# An antibody Fv against a charged helical face of DinB

The site considered here on damage-inducible protein DinB, from Bacillaceae, is a surface of helices and loops rich in carboxylates and amides, with few basic or hydrophobic side chains among them. Such groups are well solvated, so a binder that covers them must replace the hydrogen bonds they make with water. The structures described below are computed, and every effect on binding is judged from a structure prediction model's assessment of the interface, without experimental measurement.

Target sequence: MFRQMEDFVHVWERETAQTSKLLSYLSDESLSQKVAPDHFTLEKLGVHLSQAITFMMSSAGLDLAPLEEHDAYNANEIKALYEQTANGFVRVLQEQWNDEKLSETTTFFGSETTYGSILYLLLQHQTHHRGQMTVLMRQAGLTVPGMVGPSREEWAAMKG

Starting Fv: VH: QVQLVQSGAEVKKPGASVKVSCKASGYTSTTGHMNWVRQAPGQGLEWMGDILMRTGDAQYDKKFQGRVTMTRDTSISTAYMELSRLRSDDTAVYYCARFYSPKGKKTLEEVWGQGTTVTVSS VL: DIQMTQSPSFLSASVGDRVTITCRASQGVKRRLAWYQQKPEKAPKRLIYAAKNLDSGVPSRFSGSGSGTEFTLTISSLQPEDFATYYCQQKFSVPATFGQGTKLEIK

Residues are numbered sequentially along each chain, without an antibody numbering scheme. Binder residues are labelled heavy or light. Each mutant is made from, and compared with, the parent sequence, meaning the best design up to that point.

## The surface around target Glu95 and Arg91

The light swap p.Arg32Gln replaces a CDR-L1 arginine that lies against target Asp63 and Val92 and forms a salt bridge with Glu95. The mutant ranks far lower, and the model cannot place it reliably on the target. Glutamine is polar but shorter and neutral, which suggests that this acidic patch calls for arginine's charge, its reach, or both.

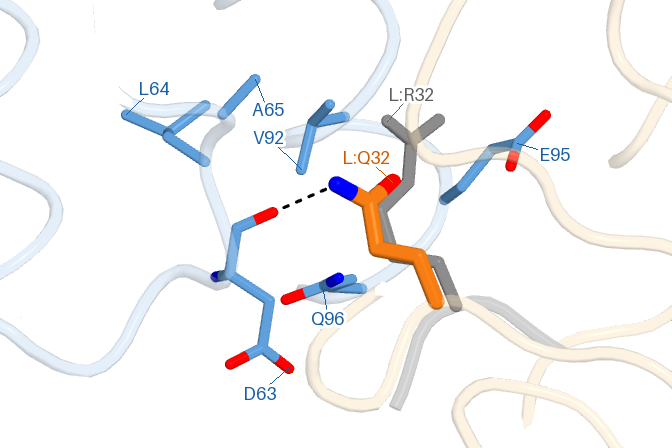
Light p.Arg32Gln near target Asp63, Val92 and Glu95, with the old side chain in gray, the new one in orange and target residues in blue. Here and below, any dashes link polar atoms that lie close in one sampled model; a bond that most other predictions lack is treated as absent in the text.

In CDR-H2, heavy p.Asp57Ser changes an aspartate that hydrogen-bonds to target Asn87 and holds Arg91 through both a salt bridge and a backbone hydrogen bond. Predicted binding is reduced. No dependable complex emerges, but a short, uncharged serine probably cannot serve both partners as the carboxylate does.

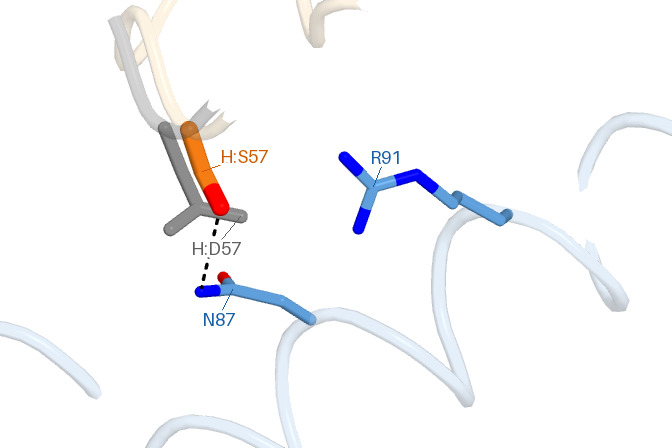
Heavy p.Asp57Ser beside target Asn87 and Arg91.

Heavy p.Gln59Thr shortens another CDR-H2 side chain, one that rests on target Arg91. The swap is predicted to impair binding severely and leaves the binding geometry uncertain. Threonine branches close to the backbone and may be unable to reach the arginine.

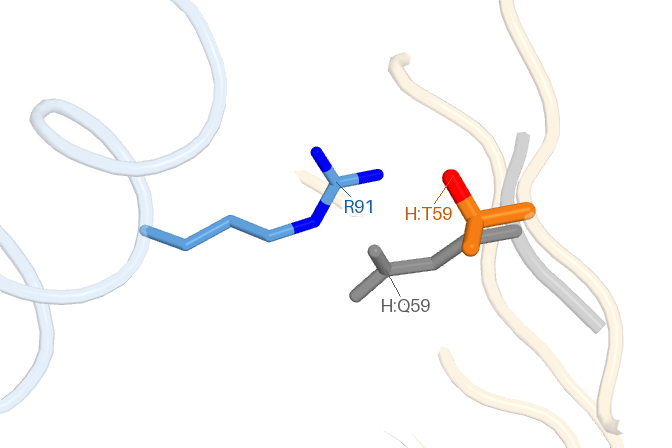
Heavy p.Gln59Thr, overlaid on the parent's pose, with target Arg91.

## The polar groups at target Asp99 and Asn87

The CDR-H3 serine replaced in heavy p.Ser101Asn only grazes target Asn98 and Asp99. This mutant ranks higher and becomes the parent sequence. The new asparagine lies against target Asn98 and hydrogen-bonds to Asp99, so its longer side chain appears to close a gap that serine leaves open.

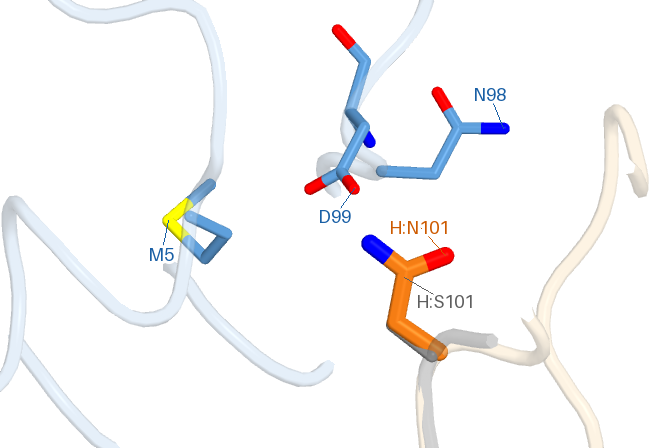
Heavy p.Ser101Asn with target Met5, Asn98 and Asp99.

Heavy p.Thr55Asn alters a CDR-H2 threonine in contact with target Glu13. Predicted binding is improved, and the swap is carried forward. Asparagine makes a hydrogen bond to target Asn87, and this pairing of amides plausibly secures the loop next to the Arg91 contacts.

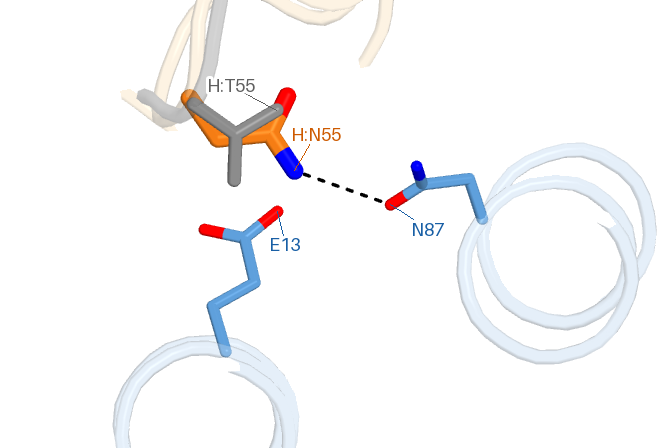
Heavy p.Thr55Asn with target Glu13 and Asn87.

## The heavy chain over target Arg91 and Gln94

One mutant combines heavy p.Asp50Tyr in CDR-H2 with heavy p.Phe99Thr in CDR-H3. In the parent sequence, the aspartate forms a salt bridge with target Arg91 and the phenylalanine rests on Gln94. The pair ranks far lower, with no trustworthy placement on the target. Loss of the salt bridge is a plausible cause, but this mutant alone cannot separate the two swaps.

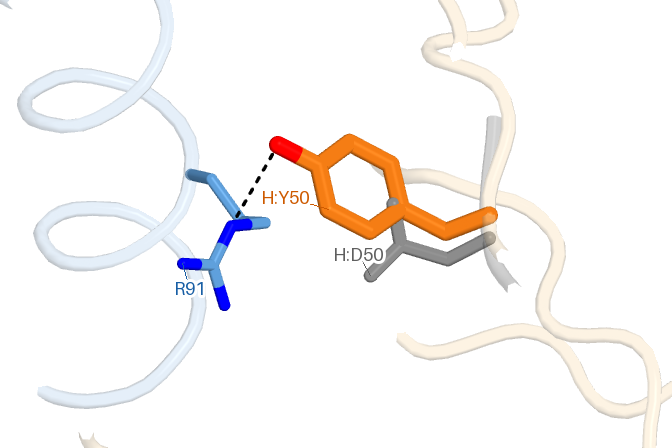
Heavy p.Asp50Tyr beside target Arg91.

Heavy p.Asp50Ile changes only the aspartate paired with target Arg91. Predicted binding is greatly reduced, and the model again settles on no clear complex. A swap at this position is therefore enough for a large loss, probably because a hydrocarbon side chain offers the arginine neither a countercharge nor hydrogen bonds.

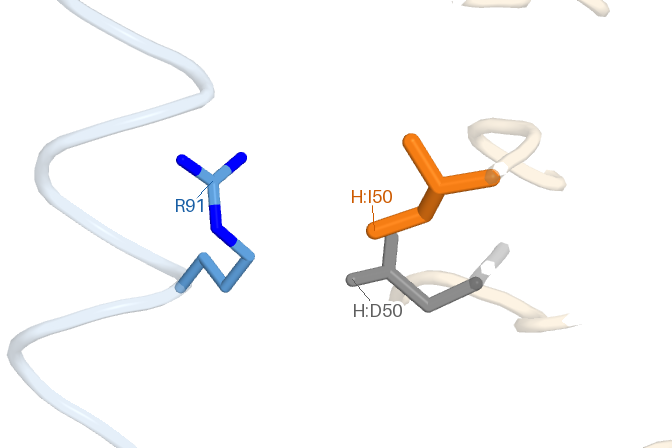
Heavy p.Asp50Ile beside target Arg91.

At the next CDR-H2 position, heavy p.Ile51His replaces a residue in only marginal contact with target Arg91. Predicted binding is essentially unchanged, and isoleucine stays. Histidine is just as peripheral, although the hydrogen bonds from heavy Thr31 and Gly32 to target Gln94 disappear, as does the packing of heavy His33 on target Arg91. The contacts do not explain why these losses cost so little.

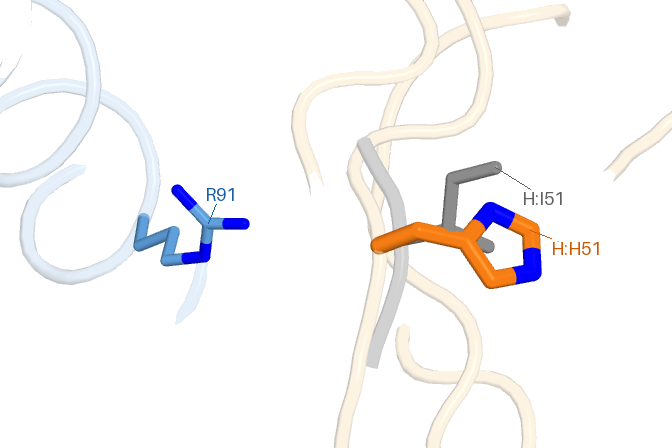
Heavy p.Ile51His near target Arg91.

Heavy p.Asp50Asn exchanges the carboxylate that pairs with target Arg91 for an amide. The mutant ranks far lower, and its interface cannot be modelled with confidence. Because asparagine keeps nearly the same size and shape, the negative charge is most likely what the position needs, a reading that also fits the isoleucine and tyrosine mutants.

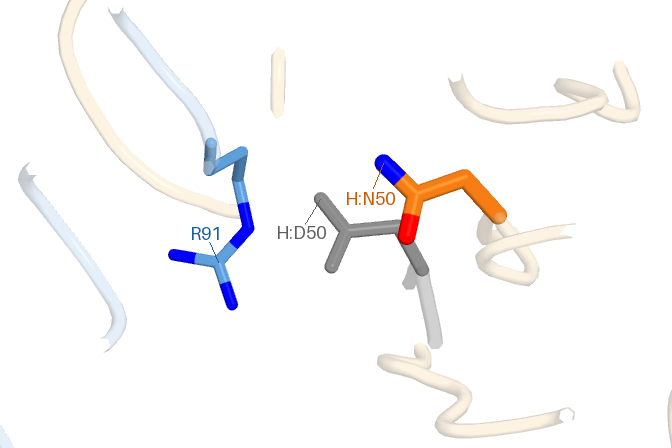
Heavy p.Asp50Asn beside target Arg91.

Heavy p.Phe99Tyr adds a hydroxyl to the ring lying on target Gln94. It ranks about level with the parent sequence and is not retained. Tyrosine makes no consistent target contact. Light Lys91 now meets target Glu95, while heavy Thr31 loses its hydrogen bond to target Gln94 and heavy Arg54 its salt bridge to target Glu13, changes that may offset one another.

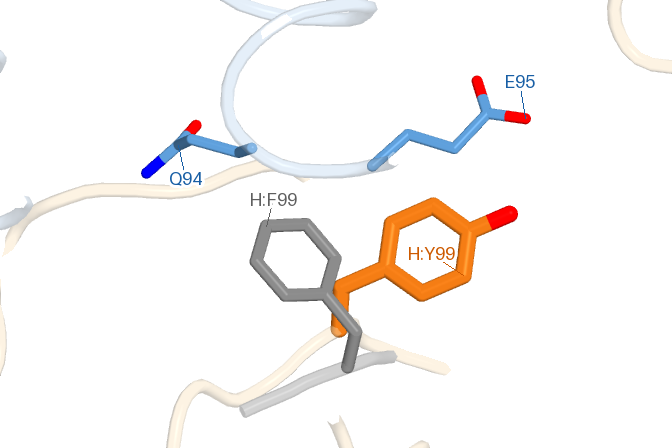
Heavy p.Phe99Tyr with target Gln94 and Glu95.

## The CDR-L3 and CDR-H3 contacts

Light p.Phe92Tyr makes the same chemical change in CDR-L3, where the ring covers target Ala65. Predicted binding is about the same, so phenylalanine remains. Tyrosine also lies on the alanine, suggesting that the ring supplies the contact and the hydroxyl adds little.

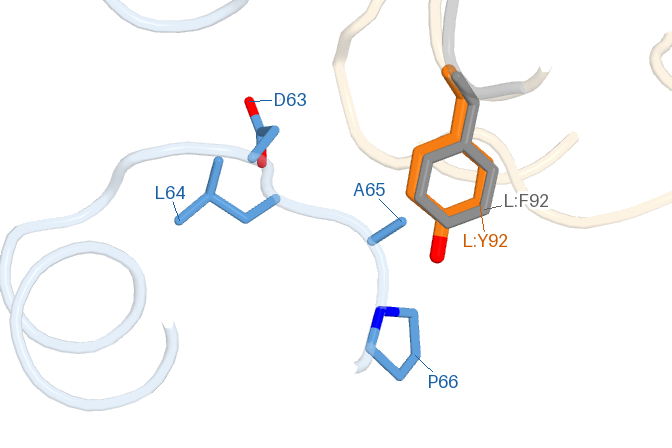
Light p.Phe92Tyr with target Asp63, Leu64, Ala65 and Pro66.

Heavy p.Phe99Ile trades the aromatic ring on target Gln94 for a smaller, branched side chain. The swap is predicted to improve binding and enters the parent sequence. Isoleucine packs against target Glu95, as light Lys91 now does too. That lysine contact also appears in the tyrosine mutant without a net benefit, so the fit of isoleucine itself may be what matters.

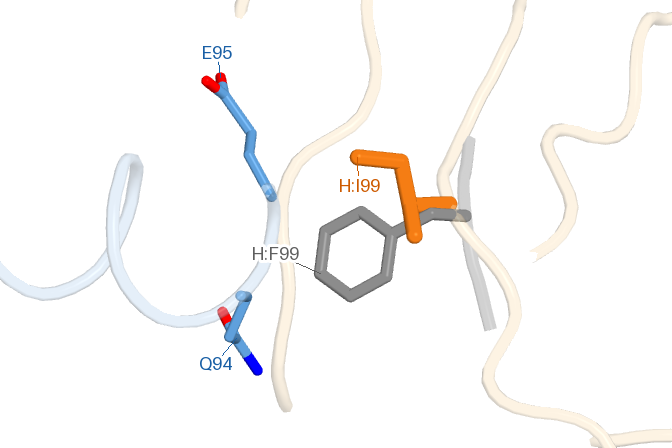
Heavy p.Phe99Ile with target Gln94 and Glu95.

In CDR-H3, heavy p.Lys106Ser truncates a lysine that touches target Glu100 and hydrogen-bonds through its backbone to Asn98. The ranking hardly moves, and the swap is not kept. Serine preserves the backbone bond and gives up the Glu100 contact, which implies that the long basic side chain contributes little.

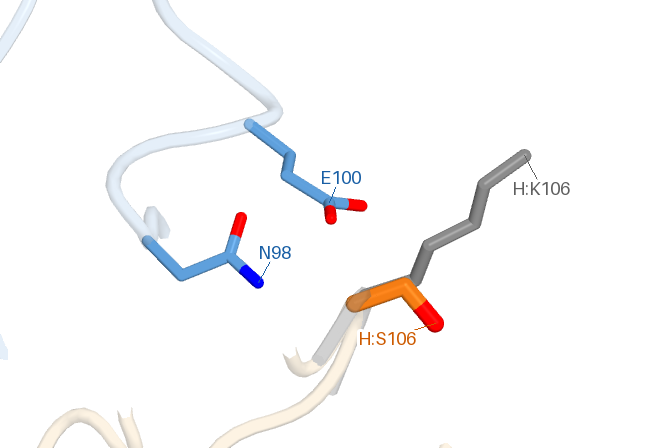
Heavy p.Lys106Ser with target Asn98 and Glu100.

## The heavy chain from target Glu95 to the N-terminal helix

Heavy p.His33Pro in CDR-H1 is made together with heavy p.Arg54Gly in CDR-H2. In the parent sequence, the histidine lies against target Arg91 and Glu95 and hydrogen-bonds to the latter, while the arginine rests on Glu13. The double mutant ranks higher, and both swaps are carried forward.

Proline only brushes target Gln94, and glycine scarcely reaches Glu13. Elsewhere, however, heavy Thr30 gains a backbone hydrogen bond to target Glu6 and a hydrogen bond to His10, and heavy Thr31 comes to lie on that same histidine. Proline restricts the backbone and glycine frees it, so together they may let CDR-H1 settle against the target's N-terminal helix. Neither swap can be credited alone.

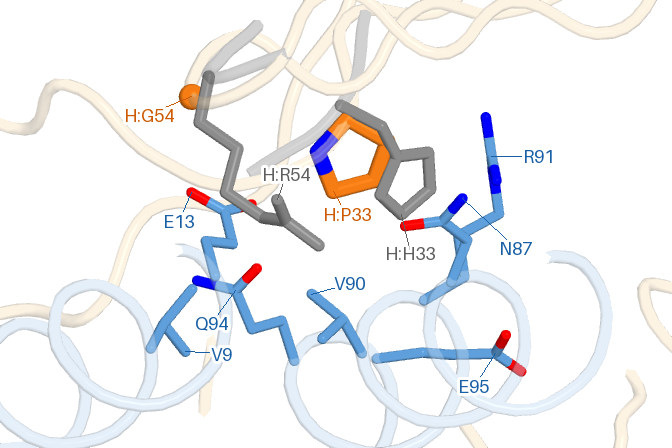
Heavy p.His33Pro and p.Arg54Gly with target Glu13, Arg91, Gln94, Glu95 and their neighbours.

Heavy p.Ile99Lys introduces a positive charge where isoleucine touches target Glu95. Predicted binding is reduced, and isoleucine stays. Lysine still packs against the glutamate but forms no salt bridge in the model, so it may pay to shed water without gaining a well-placed partner.

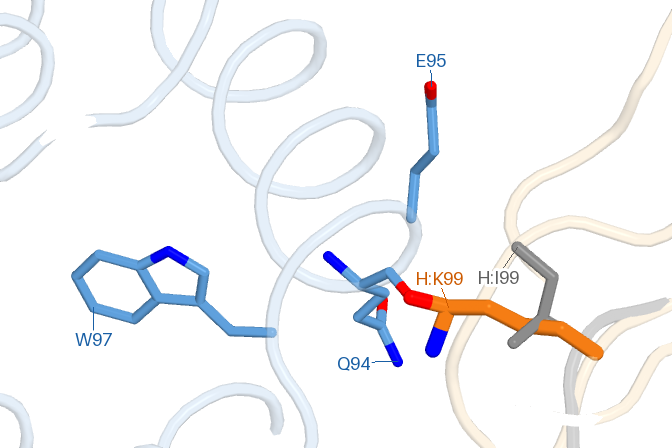
Heavy p.Ile99Lys with target Gln94, Glu95 and Trp97.

In CDR-H1, heavy p.Ser29Tyr enlarges a serine that hydrogen-bonds to target Glu6. The mutant ranks alongside the parent sequence, which is retained. Tyrosine finds no stable partner on the target. The serine's bond seems dispensable, perhaps because the neighbouring heavy threonines also engage that glutamate.

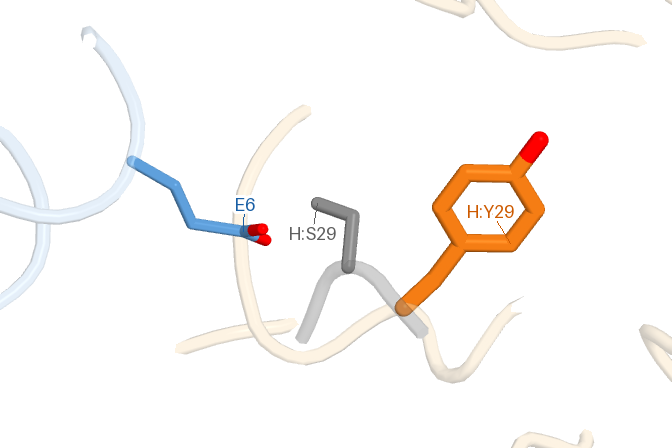
Heavy p.Ser29Tyr near target Glu6.

Heavy p.Thr30Gly removes the side chain of a residue that hydrogen-bonds to target Glu6 and His10, with a further backbone bond to Glu6. Predicted binding is effectively unchanged, and threonine is kept. Glycine makes only a glancing contact with target Glu6, and heavy Ser29 loses its bond there too. The contacts do not account for this tolerance, which cautions against attributing the gain from the proline and glycine pair to the heavy Thr30 bonds.

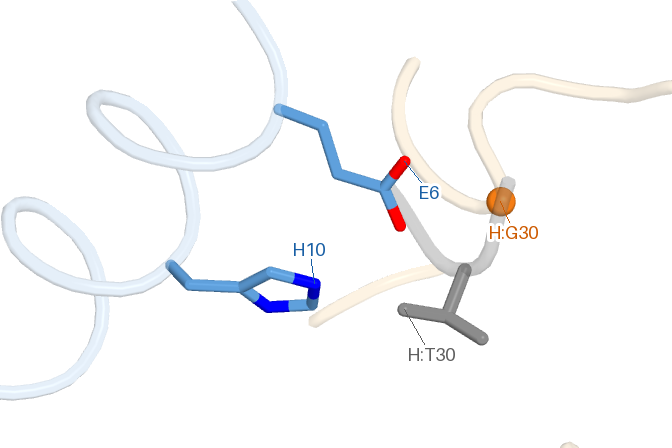
Heavy p.Thr30Gly with target Glu6 and His10.

## The interface as a whole

The best design carries heavy p.His33Pro, p.Arg54Gly, p.Thr55Asn, p.Phe99Ile and p.Ser101Asn, with the light chain unaltered. It ranks far higher than the starting Fv, and its interface is predicted with confidence.

Final Fv: VH: QVQLVQSGAEVKKPGASVKVSCKASGYTSTTGPMNWVRQAPGQGLEWMGDILMGNGDAQYDKKFQGRVTMTRDTSISTAYMELSRLRSDDTAVYYCARIYNPKGKKTLEEVWGQGTTVTVSS VL: DIQMTQSPSFLSASVGDRVTITCRASQGVKRRLAWYQQKPEKAPKRLIYAAKNLDSGVPSRFSGSGSGTEFTLTISSLQPEDFATYYCQQKFSVPATFGQGTKLEIK

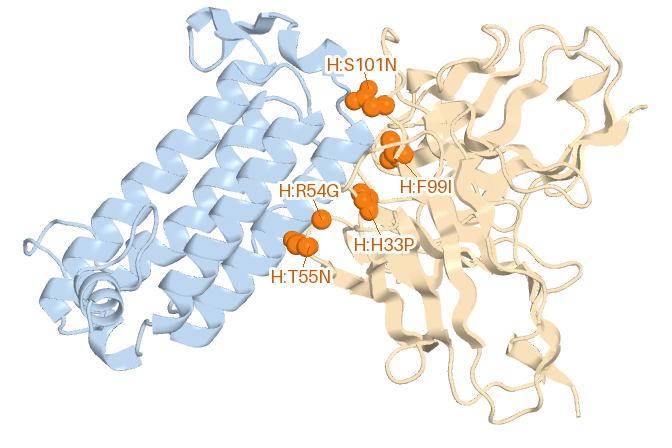
The whole final complex, with the target in pale blue, the binder in pale orange and the side chains that differ from the start as orange spheres.

The predictions favor a binder that complements the charges of target Arg91 and Glu95. The arginine is best met by aspartates at heavy 50 and 57, flanked by the long glutamine at heavy 59. The glutamate is best met by arginine at light 32, with a compact, uncharged isoleucine at heavy 99 preferred over an aromatic ring or lysine. Around this centre, asparagines at heavy 55 and 101 reach target Asn87 and Asp99 better than short hydroxyl side chains do, and proline at heavy 33 with glycine at heavy 54 is favored as a pair.

Heavy 29, 30, 51 and 106 and light 92 each tolerate the one swap tried, so a modelled contact need not be an essential one. The changes to avoid, according to the predictions, are neutralizing heavy Asp50, heavy Asp57 or light Arg32, shortening heavy Gln59 to threonine, and placing lysine at heavy 99 merely because a target glutamate lies nearby.